Engineer: How does a binder cover an exposed hydrophobic patch while satisfying the acidic side chains around it? That is the problem at this site on a DUF4258 domain-containing protein.

Target sequence: MKIIYTFHWRRQKRFRLEITDDLIEMCIINSDKLKDRKWDDAYNAISRIPPSGRILKVVYRERFDGESKTIKIITACWLD

Starting minibinder, 91 residues: SEFDKTMRRFRLTINLLMRRFGKDPALRRIVNDLRRIRREARRARSFDDLRRLLERIVRKIGGKSAELKQLAEMNIEAVAASKRRAAAAAQ

Computed backbone of the complex, before any changes:
Amino acid sequence: MKIIYTFHWRRQKRFRLEITDDLIEMCIINSDKLKDRKWDDAYNAISRIPPSGRILKVVYRERFDGESKTIKIITACWLD
Amino acid sequence: SEFDKTMRRFRLTINLLMRRFGKDPALRRIVNDLRRIRREARRARSFDDLRRLLERIVRKIGGKSAELKQLAEMNIEAVAASKRRAAAAAQ
């Protein structure tokens, strides 16, 4: 699984430094794919983050290149 | 199936952990331990089997990385959620 980041997220990440690349990857790995309401052809991954129990939402797109899957991160935010 | 999803998520999680610990040659022993646990997981037949392997992973990480321990704990919670969904579907 290859992950790339949008310019939109890179701008927002400066204000959400605690949301690391590892947390985003794990949130996607552990979550069922949910269709996003705002972004065309986008999905949500939603996970509770131990030990705090805060809920992380990752909005992403998928692209397939043969057998390879690329995840494009649109944004990540806390839902609490 | 929920178990197949859980197995896939476990494999991706342990590969991520091995990649992160593998950046530091001084942590070769934990990488070797994780490789052994990944091999044992081939014989896992239940959600509880995978949960026990993940608990072993958390213990082996110990104090070496709070961040990577957190990632393993995220997968433990995902296994528990998948077990609940599988149990609900069987009713």
């Amino acid at each position: 699984m290859k992950i790339i980041y949008t310019f939109h997220w890179r701008r927002q990440k400066r204000f959400r430094l605690e949301i690391t690349d590892d947390l985003i990857e794990m949130c996607i790995i552990n979550s069922d794919k949910l269709k996003d309401r705002k972004w065309d052809d986008a999905y949500n991954a939603i996970s509770r983050i131990p030990p705090s129990g805060r809920i992380l939402k990752v909005v992403y797109r998928e692209r397939f290149d043969g057998e390879s899957k690329t995840i494009k991160i649109i944004t990540a935010c806390w839902l609490d | 199936s929920e178990f197949d999803k859980t197995m896939r998520r476990f494999r991706l999680t342990i590969n991520l952990l091995m990649r992160r610990f593998g950046k530091d040659p001084a942590l070769r022993r934990i990488v070797n331990d994780l490789r052994r646990i990944r091999r044992e997981a081939r014989r896992a037949r239940s959600f509880d089997d995978l949960r026990r392997l993940l608990e072993r992973i958390v213990r082996k990480i110990g104090g070496k990385s709070a961040e990577l321990k957190q990632l393993a704990e995220m997968n433990i919670e995902a296994v528990a959620a998948s077990k609940r969904r599988a149990a609900a579907a069987a009713q």

Analyst: Binder helices 1 and 4 lie across the target's nonpolar L23, M26, I29, I49 and P50, beside its polar N30 and acidic D22, E25 and D32. Every structure and binding verdict here comes from prediction, not measurement. Each variant is built on the incumbent, the best design so far, and compared with it.

Engineer: What does R19→H + L68→G do? Binder R19 forms a salt bridge with target E25, and L68, in helix 4, grazes target D22.

Analyst: It gives a large predicted loss, with no reliable placement of the binder. Histidine is shorter than arginine and mostly uncharged, so it probably gives up the bridge, while glycine may loosen the helix. Either edit could be responsible.

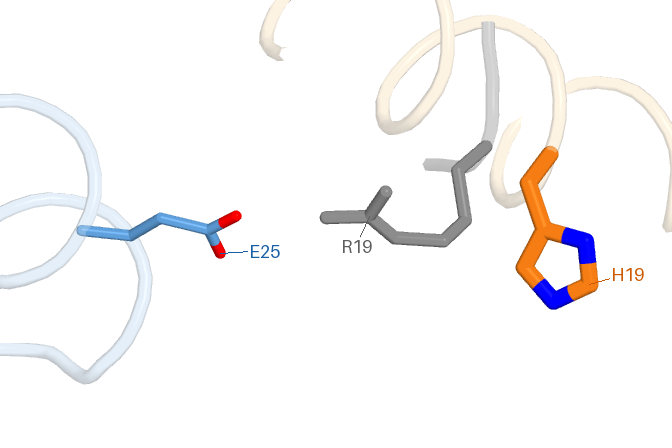
R19→H overlaid on the earlier pose near target E25, with the old side chain gray, the new one orange and target residues blue. Throughout, dashed lines are the polar contacts of just the one model drawn; the discussion ignores those that don't recur across predictions.

Engineer: And L12→T + E73→Y? Binder L12 rests against target I29, and E73 against target P50.

Analyst: The pair is predicted to be neutral, so the incumbent stays. Both replacements keep those partners. Elsewhere, binder M74 picks up target C27, while R20 loses its bridge to target E25 and L71 loses target L23. Both edited positions seem to tolerate some variety.

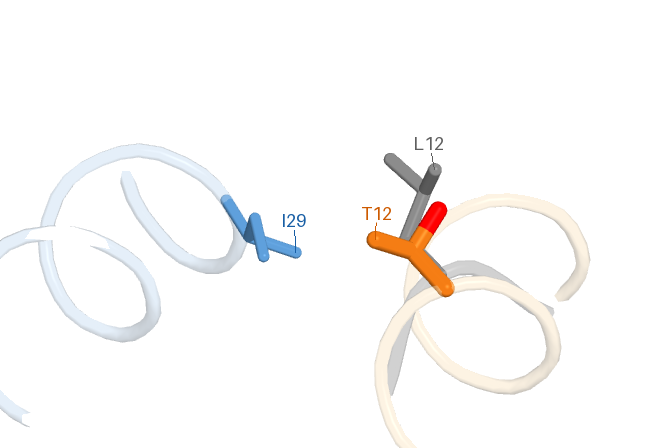
L12→T beside target I29.

Engineer: In K5→A + R8→N, binder K5 starts out paired with target D32, while R8 has no lasting contact. What happens?

Analyst: The calculation is indifferent, and neither edit is kept. Neither new residue holds a target contact, which suggests that the K5 salt bridge is dispensable, perhaps because binder R9 also pairs with target D32.

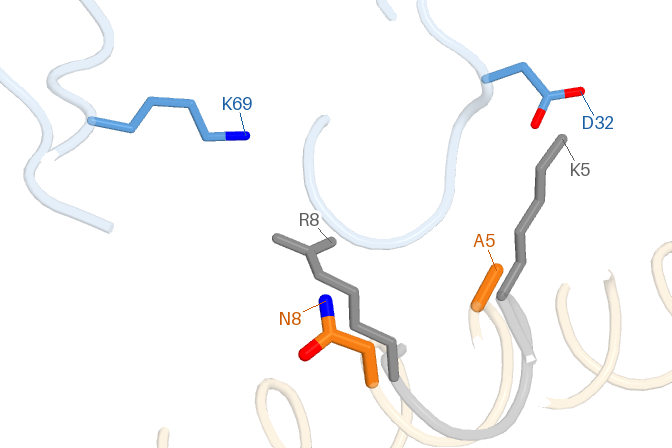
K5→A + R8→N with target D32 and K69.

Engineer: What about L12→A + T13→Y, at helix 1 positions that lie against target I29 and M26 respectively?

Analyst: That variant is disfavored by the calculation. Both contacts persist, and binder L16 and E67 newly reach target D22 and T20 respectively. However, binder R9 loses its salt bridge to target D32 and its hydrogen bonds to the backbone of target I29 and S31. Redistributing bulk along the helix may shift it enough to displace R9.

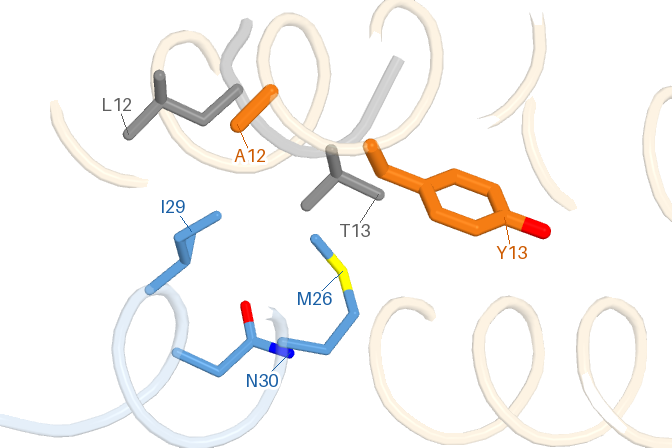
L12→A + T13→Y with target M26, I29 and N30.

Engineer: How does R9→K + R20→E fare? Besides those bonds, binder R9 leans on target I29 and N30. Binder R20 lies against target D22 and bridges to both D22 and E25.

Analyst: It is predicted to be strongly deleterious, and no dependable complex emerges. Lysine keeps the charge but lacks arginine's broad array of hydrogen bond donors, while glutamate would face two acids. Both are plausible costs, and this variant cannot separate them.

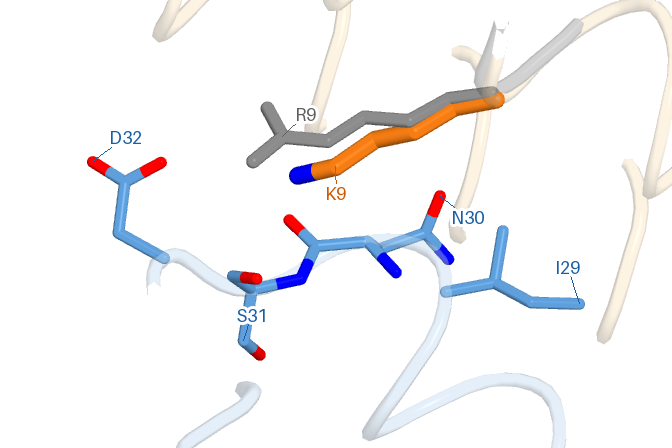
R9→K overlaid on the earlier pose near target I29, N30, S31 and D32.

Engineer: Take N75→Y + R85→Y in helix 4. Binder N75 hydrogen bonds to target N30, and R85 only brushes target D32.

Analyst: The predicted loss is large, and the binder's position becomes uncertain. An aromatic ring may fit poorly where a small amide meets target N30, though removing a positive charge near target D32 could also matter.

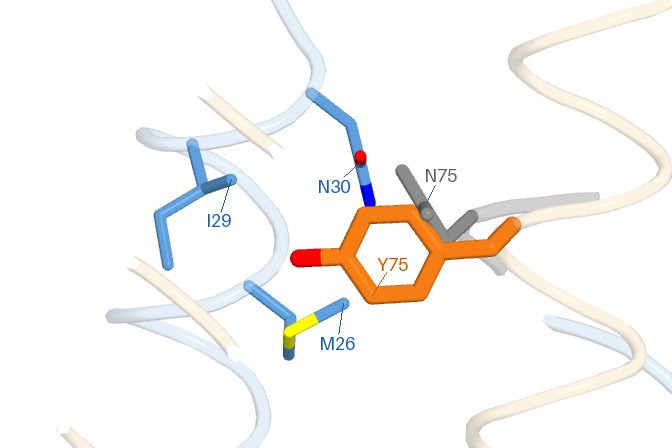
N75→Y overlaid on the earlier pose near target M26, I29 and N30.

Engineer: What of K5→R + R9→I? Both original residues bridge to target D32, and R9 also engages the target from I29 to S31.

Analyst: The calculation strongly disfavors it and settles on no trustworthy arrangement. Isoleucine's side chain can form neither hydrogen bonds nor a salt bridge, and an arginine one helical turn away apparently cannot stand in for R9.

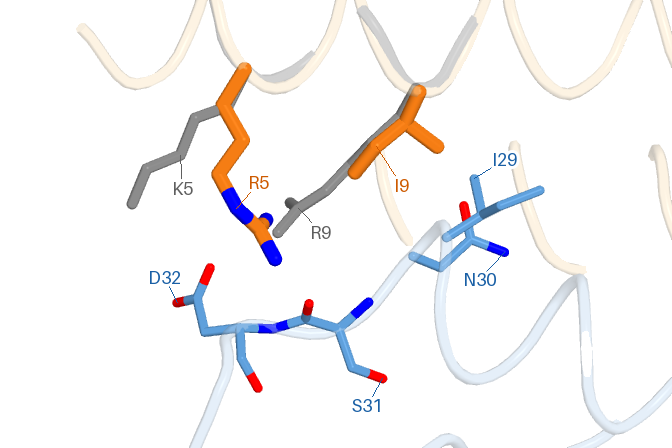
K5→R + R9→I overlaid on the earlier pose near target I29, N30, S31 and D32.

Engineer: And R85→K + A87→R? Binder R85 has that glancing contact with target D32, and A87 has no stable partner.

Analyst: This is a predicted gain, and both edits enter the incumbent. Binder K85 forms a salt bridge with target D32, while R87 makes no consistent contact. The bridge is the likeliest explanation, with lysine perhaps fitting the available geometry better, but neither edit is tested alone.

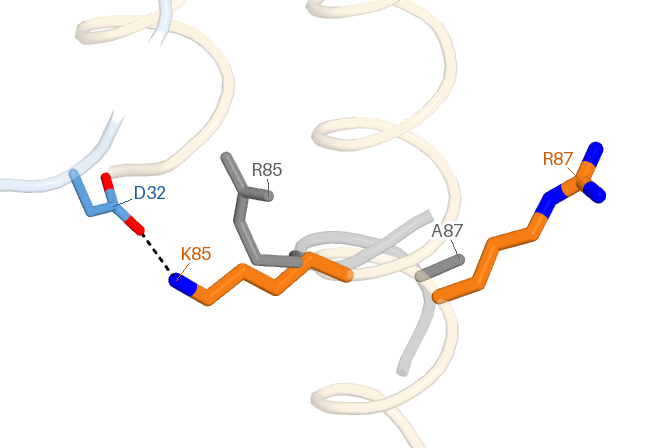
R85→K + A87→R with target D32.

Engineer: Consider L16→H + N75→Y. Binder L16 sits against target E25 and M26, and N75 has its hydrogen bond to target N30.

Analyst: A large predicted loss follows. Binder H16 hydrogen bonds to target D22 and E25 but leaves M26. Binder Y75 touches target N30 without the hydrogen bond, and L71 loses target L23. New polar bonds probably fail to repay the lost packing and amide pairing. Both variants containing N75→Y fare badly, which casts suspicion on it without isolating it.

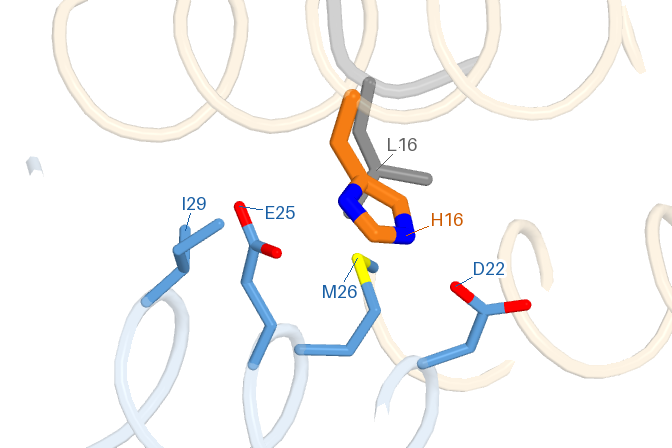
L16→H with target D22, E25, M26 and I29.

Engineer: What does F21→A + K23→D do? Neither of these helix 1 residues has a persistent target contact.

Analyst: It comes out neutral in the prediction and is set aside. The replacements also stay clear of the target, which probably explains the tolerance.

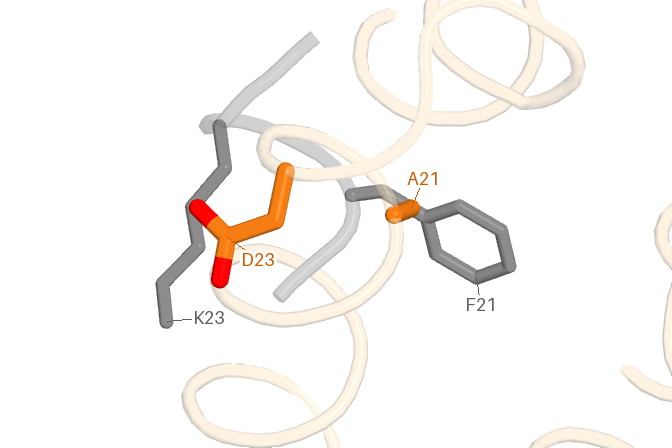
F21→A + K23→D, with no target residue close enough to draw.

Engineer: And F21→A + R29→P? Binder R29, in helix 2, likewise lacks a regular partner on the target.

Analyst: The calculation favors it, and both edits are carried forward. Neither new residue engages the target, so contacts do not explain the result. Since F21→A also appears in a neutral pair, the proline may contribute by restricting the binder's backbone, but that is conjecture.

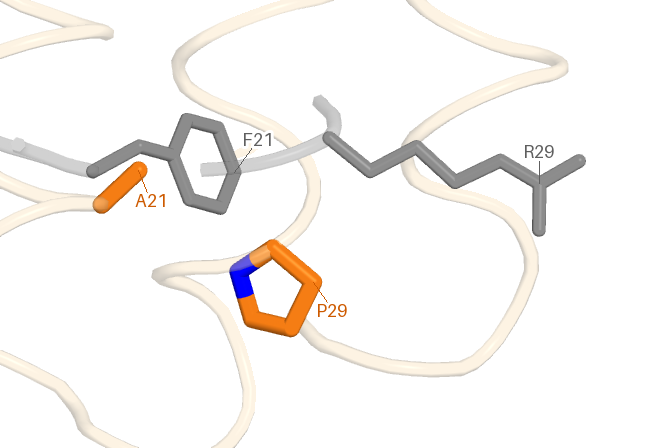
F21→A + R29→P, with no target residue near enough to show.

Engineer: How about F47→H + E77→L? Binder F47, in helix 3, is off the interface, while E77 forms a salt bridge with target R48.

Analyst: Little change is predicted, so the incumbent stands. Binder H47 remains uninvolved, and L77 settles against target P50. Nonpolar packing may roughly compensate for the lost ion pair.

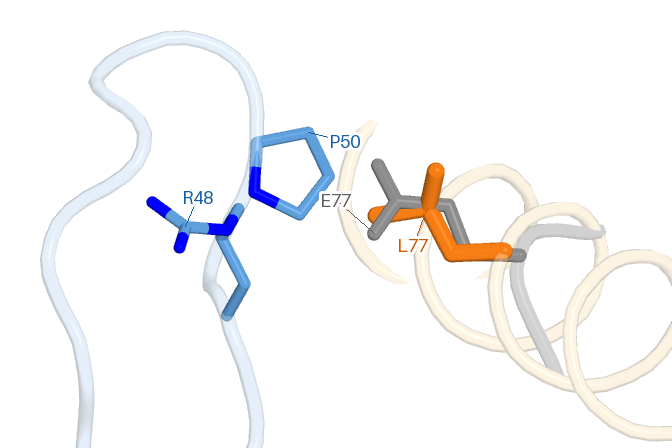
E77→L with target R48 and P50.

Engineer: Suppose the pair is A26→E + E77→L. Binder A26, in helix 2, has no settled contact, and E77 again starts paired with target R48.

Analyst: It is predicted to be neutral and is not retained. Binder E26 finds no partner and L77 meets target P50, consistent with the same even exchange.

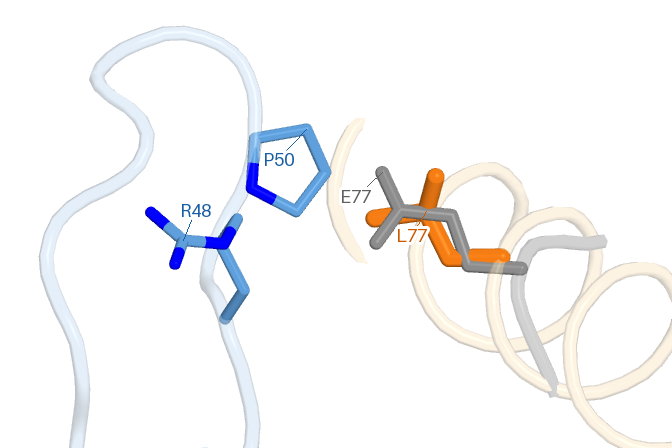
E77→L beside target R48 and P50.

Engineer: And K60→A + E77→L, replacing a helix 3 lysine outside the interface along with the partner of target R48?

Analyst: Neither a gain nor a loss is predicted, leaving the incumbent in place. Binder A60 stays off the target, and L77 again rests on target P50. Across these pairings, position 77 appears to accept either kind of interaction.

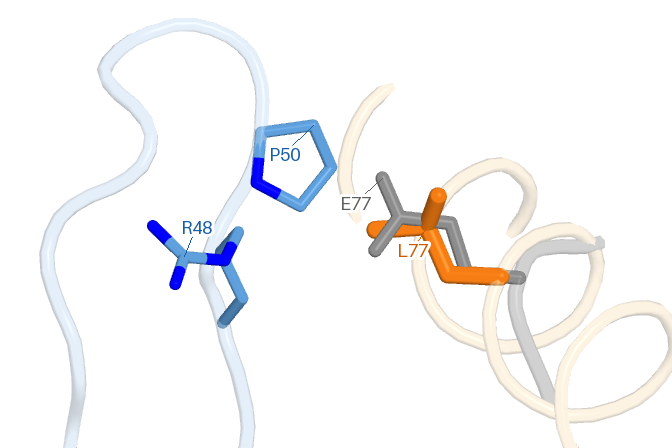
E77→L near target R48 and P50.

Engineer: What happens with R20→A + A78→V? In the incumbent, R20 lies against target D22 and bridges to it, while A78 nestles against target N30.

Analyst: The variant is heavily disfavored by the calculation, with no credible bound arrangement. Alanine cannot keep the bridge, and branched valine may crowd target N30 or strain the helix. Their shares of the loss are unknown.

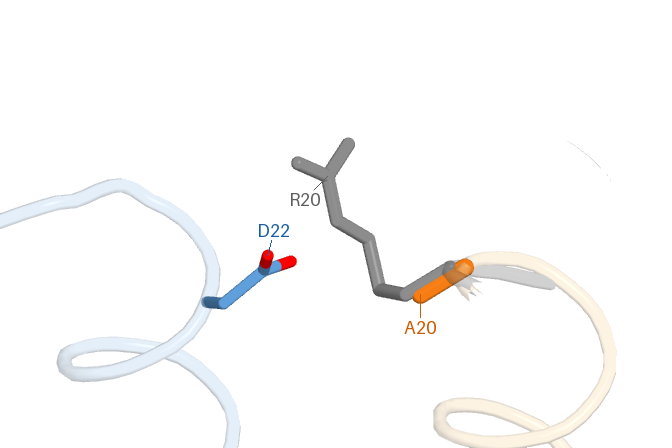
R20→A overlaid on the earlier pose near target D22.

Engineer: And R9→A + L71→V? Binder R9 has its network from target I29 to D32, and L71 covers target D22, L23 and M26.

Analyst: It is predicted to be severely deleterious. Binder A9 only skims target I29 and N30, V71 retains just target M26, and K5 loses its bridge to target D32. Shortening both side chains probably removes polar anchoring and hydrophobic cover together.

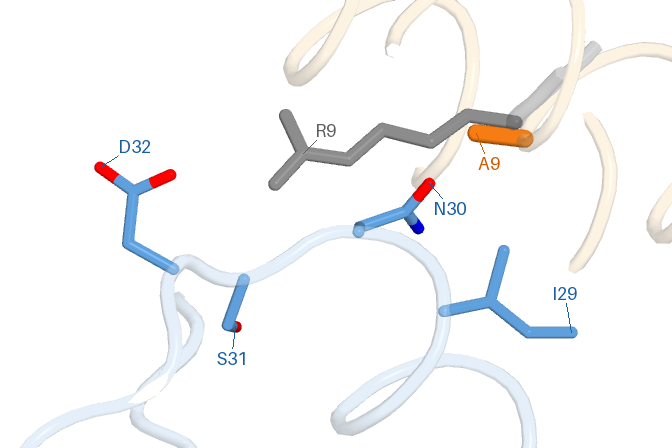
R9→A with target I29, N30, S31 and D32.

Engineer: Which design is best overall?

Analyst: The incumbent carrying F21→A + R29→P + R85→K + A87→R, a large predicted gain over the start with a confidently modelled interface.

Final sequence: SEFDKTMRRFRLTINLLMRRAGKDPALRPIVNDLRRIRREARRARSFDDLRRLLERIVRKIGGKSAELKQLAEMNIEAVAASKRKARAAAQ

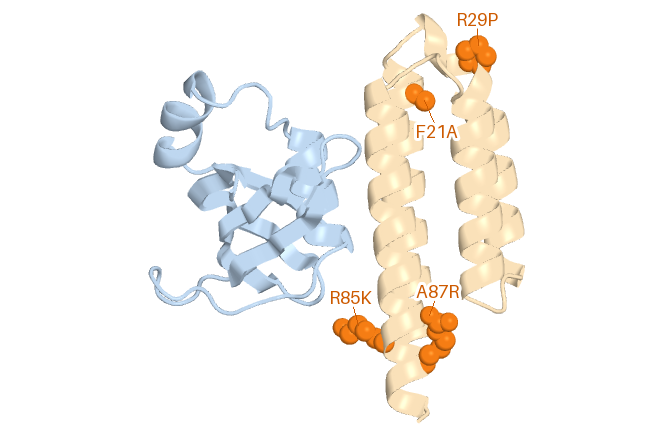
The whole final complex, with the target pale blue, the binder pale orange and side chains that differ from the start as orange spheres.

Engineer: So what does this target want from a binder?

Analyst: The predictions favor a nonpolar center bordered by positive charges. Binder L16, L71 and M74 gather around target M26, with M74 extending to target I49 and P50. At the border, binder R19 pairs with target E25, R20 with target D22, and K85 with target D32. Arginine at binder position 9 has the strongest support: it combines packing, backbone hydrogen bonds and a salt bridge, and every variant replacing it is a large predicted loss. Against target N30, the predictions favor compact residues, asparagine at 75 and alanine at 78.

Binder positions 5, 8, 73 and 77 appear more permissive, and 12 accepts threonine. The changes to avoid are those seen in disfavored variants: replacing the arginines at 9, 19 or 20, adding bulk at 13, 75 or 78, making 16 polar, shortening 71, or putting glycine at 68. Because the edits come in pairs, each of these single-position preferences remains an inference.